# Editing a minibinder against an alveolate profilin

The target is profilin, an actin-binding protein, from Alveolata: MAEEEEASWDHTLEEWLISEGYCYAAGMAQLEDGGFYAAAPEKDEAGWGFIYMEDHEQMILQDDGVTEKKMTINEGTGLKFLADNHKAAPTGLWFGGEKYKVTRVDKAMESGDASFVFIFAAKPKKGVSIAITKSQIICGFYDEEKGQVGGNCTKAVVAFAEYMVGLGY

The starting design is an 86-residue minibinder: SYKLSARYRAERVLRPLRVDLGGDAPPFNSNANDDELIEMLRAGIRAVEQHPRLSEAARRSFLRDLREALADFEADVRRRRAAAGQ

Predicted structure:
Amino acid sequence: MAEEEEASWDHTLEEWLISEGYCYAAGMAQLEDGGFYAAAPEKDEAGWGFIYMEDHEQMILQDDGVTEKKMTINEGTGLKFLADNHKAAPTGLWFGGEKYKVTRVDKAMESGDASFVFIFAAKPKKGVSIAITKSQIICGFYDEEKGQVGGNCTKAVVAFAEYMVGLGY
Amino acid sequence: SYKLSARYRAERVLRPLRVDLGGDAPPFNSNANDDELIEMLRAGIRAVEQHPRLSEAARRSFLRDLREALADFEADVRRRRAAAGQ
Repeated sequence: MAEEEEASWDHTLEEWLISEGYCYAAGMAQLEDGGFYAAAPEKDEAGWGFIYMEDHEQMILQDDGVTEKKMTINEGTGLKFLADNHKAAPTGLWFGGEKYKVTRVDKAMESGDASFVFIFAAKPKKGVSIAITKSQIICGFYDEEKGQVGGNCTKAVVAFAEYMVGLGY
Repeated sequence: SYKLSARYRAERVLRPLRVDLGGDAPPFNSNANDDELIEMLRAGIRAVEQHPRLSEAARRSFLRDLREALADFEADVRRRRAAAGQ
């Protein structure tokens, strides 16, 4: 019986975002709940450890600018909020237990014939380029300590989003 | 190495069904209780088995992942219910 090669979202992320060295991690989430359903690097599911942490508690500065309260962070809910509102939730934007600050929003980024929302968020030495299409949230992560840069990460994520939009996503 | 909960592993195999099956995918409810999530996995298996337009490779891949996730999640539910003292 002949065996056929199976396509997977993890493998697609690996090929487009990881293998050339643009990003050290990548993920794809659905719009409905902000939940990741794919992650890279694929080997040993390593991507999941970089991009996602199950619910965790954090001290969150309140609106008065002085009070901190212990709050449960659901990273998927925060990513959904970002996709819906194009800004971080009041509790922040969290990936893999780390908080990122939104620094750029382009509500109608164009690449080729594709148009999608693009968001860039960063923390010291690391960042995430986020493309939001009609059906998917695509995230690529870079780390300056690994020799990566935000510009190359963004170009890779934008190119991948263009490809996905061209396929009907 | 990082370890996802059995619930999250079940959810991540259900999410891609909407990408490939579109409106033919069973409804996804991220707030589902344990029994509802089990039924979502079973409904996903039935939808994949019966879908007229999936390639053979895609069908095999989805079924393998869904069946594994269902078995793991059911085992996790049984373990948690036993630990709760019934």

The site on profilin combines aromatic residues, including Trp9, Tyr37, Trp48, Tyr52 and Tyr169, with acidic ones such as Asp33, Glu45 and Glu54. The binder covers it mainly with its opening loop and first helix.

All structures and binding effects here come from evaluating computer-generated interfaces, with nothing measured in the lab. Each round edits the working design, meaning the best one so far, and an edit is carried forward only if predicted binding improves.

## Round 1: Tyr8Phe

Tyr8, in the binder's first helix, rests against profilin's Trp48 and Tyr52 and hydrogen bonds to the backbone of its Phe36. With phenylalanine here, predicted binding is improved, and the edit joins the working design.

The ring still meets Trp48 and Tyr52, though the hydrogen bond is gone. The hydroxyl may not have repaid the cost of leaving water.

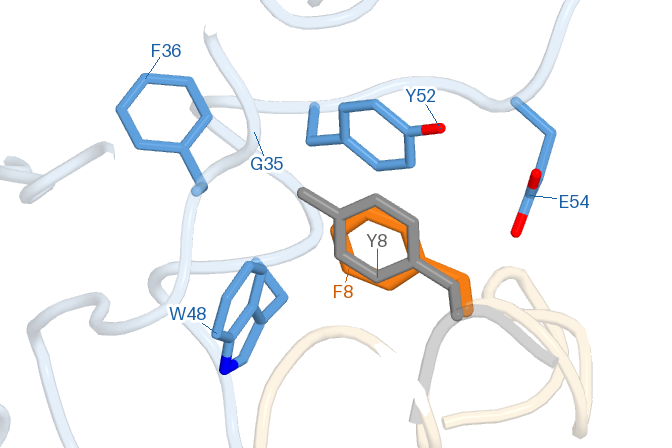
Tyr8Phe, with the old side chain in gray, the new one in orange, and profilin residues including Phe36, Trp48 and Tyr52 in blue. The close-ups each come from a single predicted structure, whose polar contacts are dashed; the text follows the consensus of the predictions, so the two can differ.

## Round 2: Ser5Lys

In the binder's opening loop, Ser5 hydrogen bonds to profilin's Glu54 through both backbone and side chain. Lysine makes predicted binding much weaker.

The variant has no reliable placement on the target. A positive charge beside glutamate looks attractive, but lysine probably cannot reproduce serine's short-range geometry.

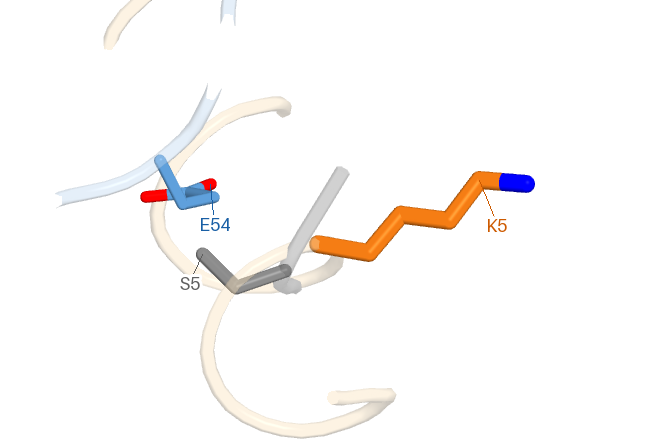
Ser5Lys laid onto the earlier design's pose, beside profilin's Glu54.

## Round 3: Phe8Gln

Glutamine replaces the binder ring that lies against profilin's Trp48 and Tyr52. This edit is computed to be strongly unfavorable.

How the proteins meet becomes uncertain. Their aromatic contact likely needs a broad, nonpolar face, which a flexible amide lacks.

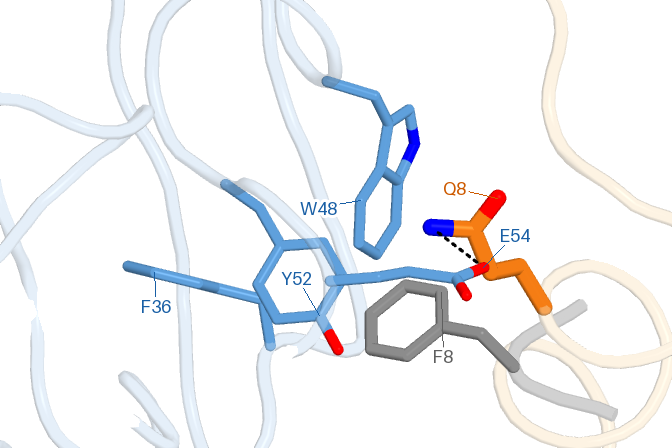
Phe8Gln among profilin's Phe36, Trp48, Tyr52 and Glu54.

## Round 4: Arg9Asn

Arg9, on the binder's first helix, forms a salt bridge with profilin's Glu45. Predicted binding is greatly reduced with asparagine.

No dependable complex emerges. Asparagine is short, neutral and a poor helix former, so both the lost bridge and a less stable helix could contribute.

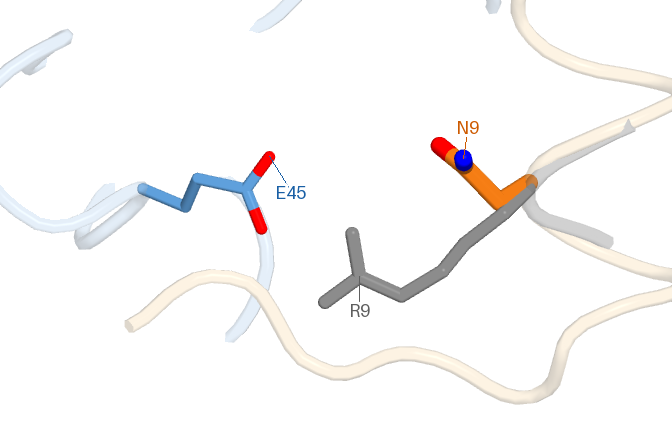
Arg9Asn overlaid on the earlier design's pose, near profilin's Glu45.

## Round 5: Ser5Trp

Tryptophan takes the place of the binder's loop serine, the hydrogen-bonding partner of profilin's Glu54. The variant is predicted to bind far more weakly.

Its position on the target is unresolved. As with lysine, a large side chain seems a poor substitute for a small hydroxyl.

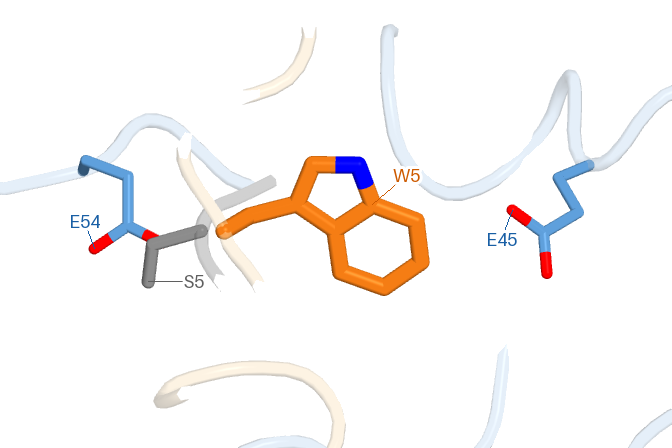
Ser5Trp laid onto the earlier design's pose, with profilin's Glu45 and Glu54.

## Round 6: Arg12Leu

The binder's Arg12 reaches from the first helix to pair with profilin's Glu45 and lean on its Trp48. Changing it to leucine sharply reduces predicted binding.

The model gives no trustworthy arrangement. Leucine suits a helix, so the likelier problem is the loss of arginine's charge and reach.

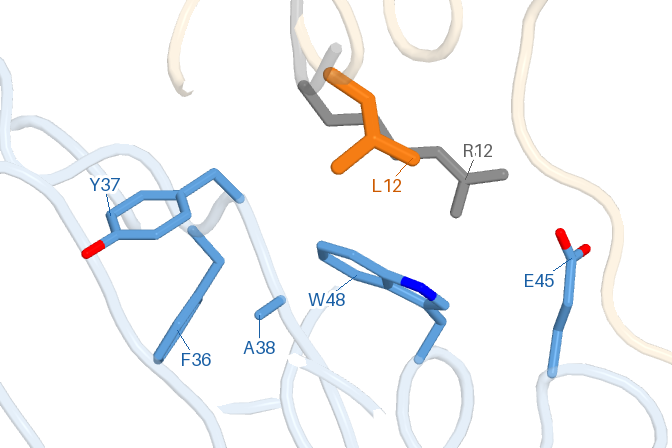
Arg12Leu near profilin's Tyr37, Glu45 and Trp48.

## Round 7: Ser1Leu

The binder's first residue, which makes no lasting contact with profilin, becomes leucine. Predicted binding is essentially unchanged, and serine stays.

Leucine finds no steady partner either, suggesting that this end of the chain contributes little.

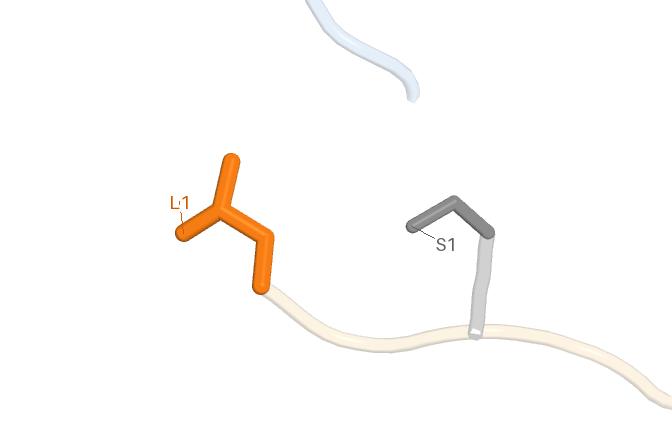
Ser1Leu, with the old binder laid onto the new pose and no profilin residue close enough to draw.

## Round 8: Arg12Met

Methionine now replaces the binder arginine that contacts profilin's Glu45 and Trp48. The result is weaker predicted binding.

The new side chain lies against the target's Tyr37 and Trp48 but forms no salt bridge. It may mimic arginine's flexible stem better than branched leucine does, which would explain the smaller loss.

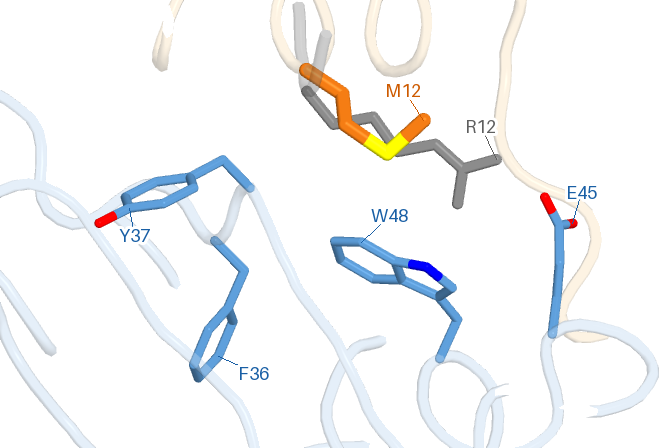
Arg12Met with profilin's Phe36, Tyr37, Glu45 and Trp48.

## Round 9: Ser5Arg

The binder's Ser5, hydrogen bonded to profilin's Glu54, is exchanged for arginine. Predicted binding is much reduced.

The binder cannot be placed with confidence. Arginine often pairs well with glutamate, but here compact size apparently matters more than opposite charge.

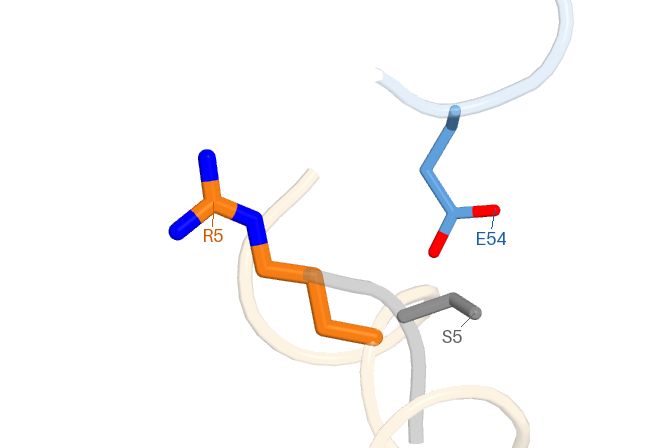
Ser5Arg superimposed on the earlier design's pose, next to profilin's Glu54.

## Round 10: Gly22Lys

Gly22 sits in the loop after the binder's first helix, without a consistent target contact. The lysine variant is predicted to bind more tightly and becomes the working design.

Lysine makes no steady contact at this stage either, so the contacts do not explain the gain. General attraction to the acidic site is one possibility.

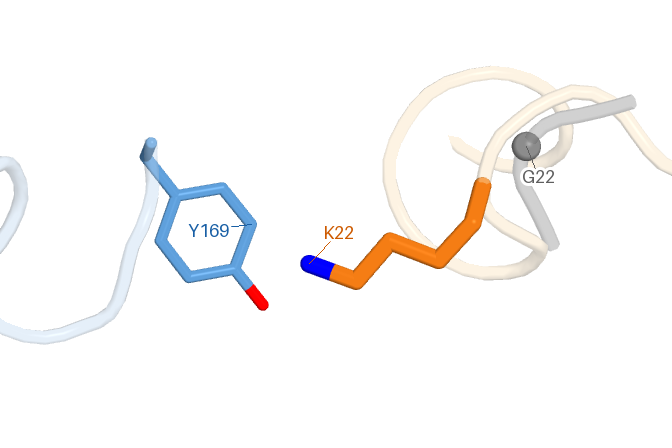
Gly22Lys near profilin's Tyr169.

## Round 11: Ser5Arg

With Lys22 in the binder, arginine again replaces the serine that hydrogen bonds to profilin's Glu54. The edit is once more computed to be highly unfavorable.

No convincing bound arrangement appears, so the new lysine does not seem to relax the demands on position 5.

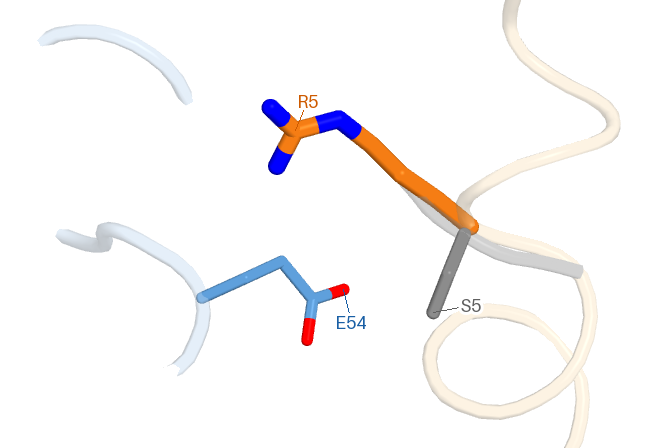
Ser5Arg laid onto the earlier design's pose, with profilin's Glu54.

## Round 12: Arg18Glu

Arg18, in the binder's first helix, makes a salt bridge to profilin's Glu32. Reversing its charge with glutamate leaves predicted binding far weaker.

Glu18 hydrogen bonds to the target's Gln30 but sits close to Glu32. The binder's Arg15 also gains a hydrogen bond to Gln30 and loses its bond to profilin's Phe36 backbone. Turning attraction into repulsion probably outweighs the new bonds.

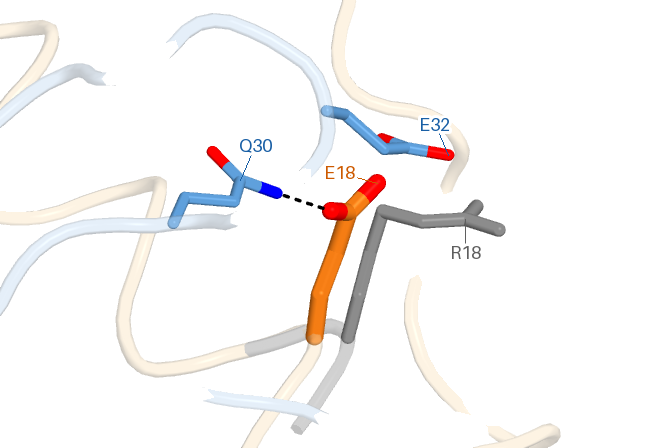
Arg18Glu beside profilin's Gln30 and Glu32.

## Round 13: Arg12His

Histidine is tried at binder position 12, where arginine engages profilin's Glu45 and Trp48. This design is predicted to bind much more weakly.

Its docking is uncertain. Histidine is shorter and mostly neutral, which supports the idea that this position needs both length and charge.

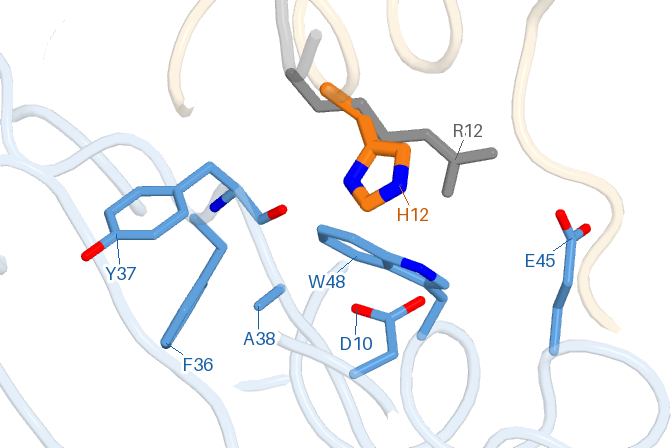
Arg12His amid profilin residues including Tyr37, Glu45 and Trp48.

## Round 14: Phe28Lys

Phe28, in a binder loop, only grazes profilin's Gln30 and Asp33. With lysine in its place, predicted binding is greatly reduced.

The complex is no longer well defined, which such light contacts hardly explain. The ring may instead support the binder's own shape.

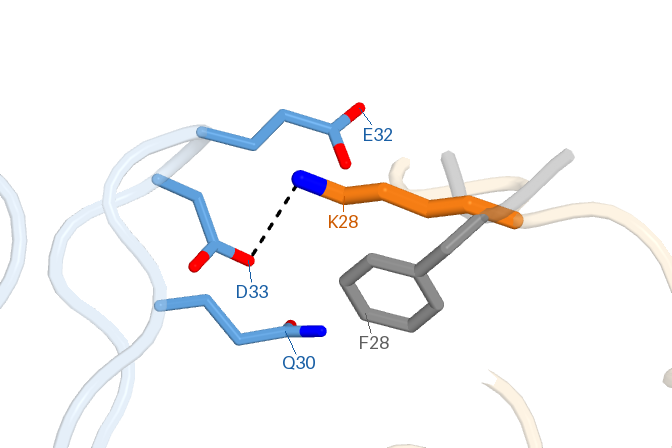
Phe28Lys near profilin's Gln30, Glu32 and Asp33.

## Round 15: Leu4Tyr

Leu4, in the binder's opening loop, nestles against profilin's Trp48 and Tyr52. Tyrosine here is computed to be unfavorable.

It hydrogen bonds to the backbones of both residues and touches the target's Trp48 and Glu54. Elsewhere, the binder's Tyr2 leaves profilin's Gly49, and its Val19 gains contact with profilin's Trp9. The binder's Arg15 trades its bond to the target's Phe36 for a bond from its own backbone to Gln30. The larger ring seems to disturb a fit that added hydrogen bonds cannot restore.

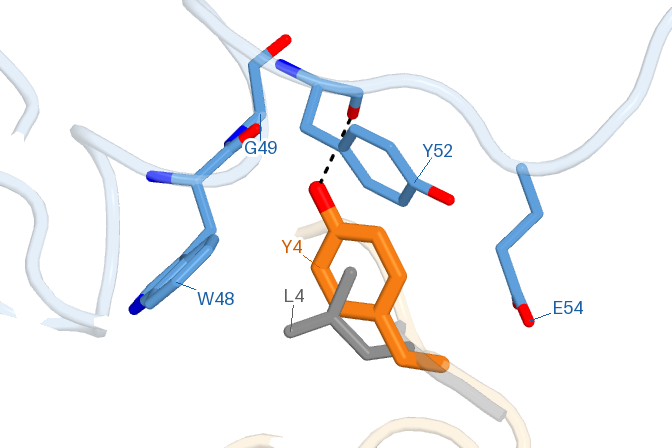
Leu4Tyr with profilin's Trp48, Gly49, Tyr52 and Glu54.

## Round 16: Leu4Met

The same binder leucine, lying against profilin's Trp48 and Tyr52, becomes methionine. Predicted binding is far weaker.

Methionine keeps Trp48 but loses Tyr52. The binder's Phe8 and Val19 pick up profilin's Glu54 and Trp9 respectively, while its Arg15 loses the bond to the target's Phe36. Neither replacement preserves the packing against Tyr52, suggesting that leucine's branched shape matters.

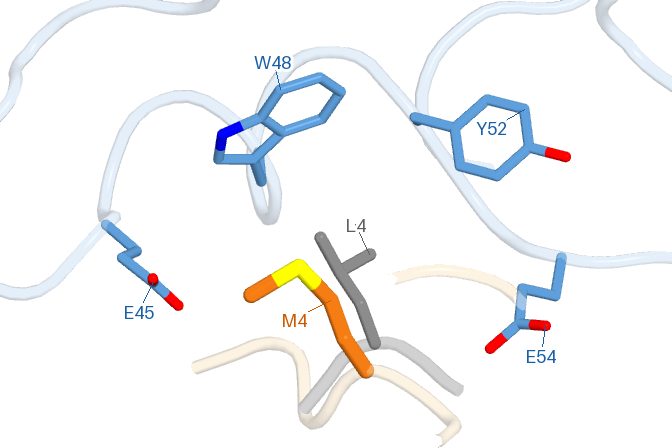
Leu4Met among profilin's Glu45, Trp48, Tyr52 and Glu54.

## Round 17: Pro16Arg

Pro16 lies within the binder's first helix, touching profilin's Tyr37. Arginine makes predicted binding much stronger, and the edit is kept.

Arg16 retains the contact with Tyr37, hydrogen bonds to its backbone and forms a salt bridge with profilin's Asp10. The binder's Phe8 now meets the target's Phe36, and its Val19 gains contact with profilin's Trp9 and a backbone hydrogen bond to Tyr169. The binder's Arg15 loses its Phe36 bond here too, so that bond appears dispensable. The new polar contacts likely help, and removing proline may also let the helix settle better.

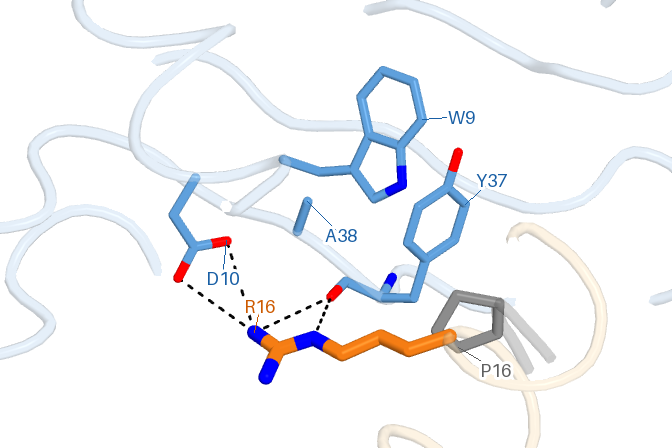
Pro16Arg beside profilin's Trp9, Asp10, Tyr37 and Ala38.

## Round 18: Ala57Asn

Ala57, in the binder's third helix, touches profilin's Glu4. Asparagine leaves predicted binding about the same, so alanine remains.

The contact shifts to the target's Glu6. This peripheral spot seems to have little preference between the two side chains.

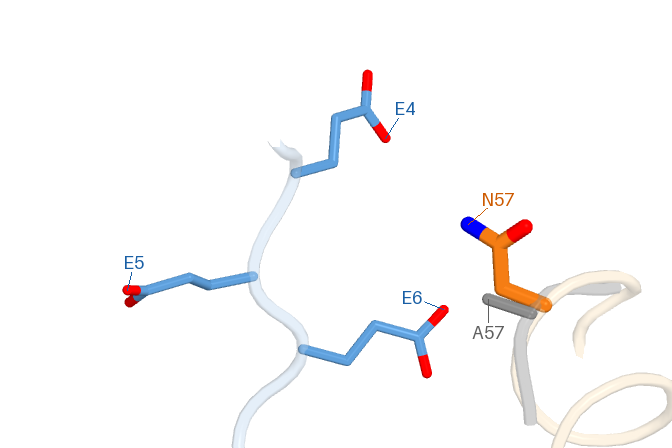
Ala57Asn near profilin's Glu4, Glu5 and Glu6.

## The final design: Tyr8Phe + Pro16Arg + Gly22Lys

The best design overall has this sequence: SYKLSARFRAERVLRRLRVDLKGDAPPFNSNANDDELIEMLRAGIRAVEQHPRLSEAARRSFLRDLREALADFEADVRRRRAAAGQ

It is predicted to bind far more tightly than the start, and its interface is modelled with confidence. In this complex, the binder's Lys22 rests against profilin's Tyr169, and its Asp20 hydrogen bonds to profilin's Trp9.

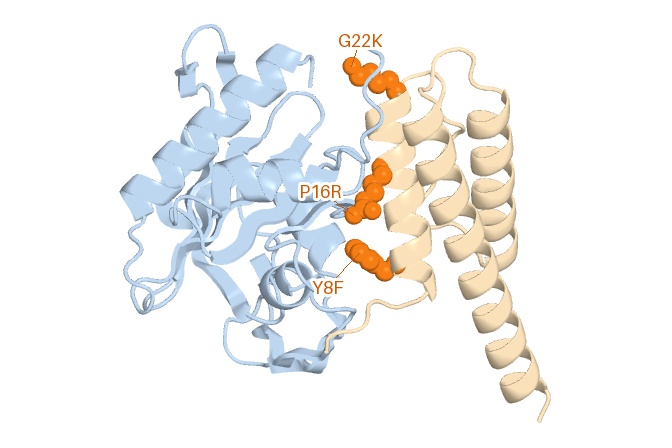
The final complex, with profilin in pale blue, the binder in pale orange, and the side chains from Tyr8Phe + Pro16Arg + Gly22Lys as orange spheres.

## What this profilin wants from a binder

The predictions favor well-fitted nonpolar side chains against profilin's Trp48 and Tyr52: leucine at binder position 4 and phenylalanine at 8. Beside them, they favor a small serine at 5 to hydrogen bond with the target's Glu54.

Along the binder's first helix, they favor long, positive side chains, with arginines at 9 and 12 near profilin's Glu45, at 16 for its Asp10 and Tyr37, and at 18 for its Glu32. The binder's Arg15 pairs with the target's Asp33, and its Val19 sits among the target's Trp9, Tyr37 and Tyr169, though neither is tested by an edit. Beyond that helix, lysine at 22 and phenylalanine at 28 are preferred, for less certain reasons.

The predictions argue against bulky residues at binder position 5, even positive ones, against reshaping Leu4, and against giving up the rings at 8 and 28 or the charges at 9, 12 and 18. The edits tried at 1 and 57 make little computed difference.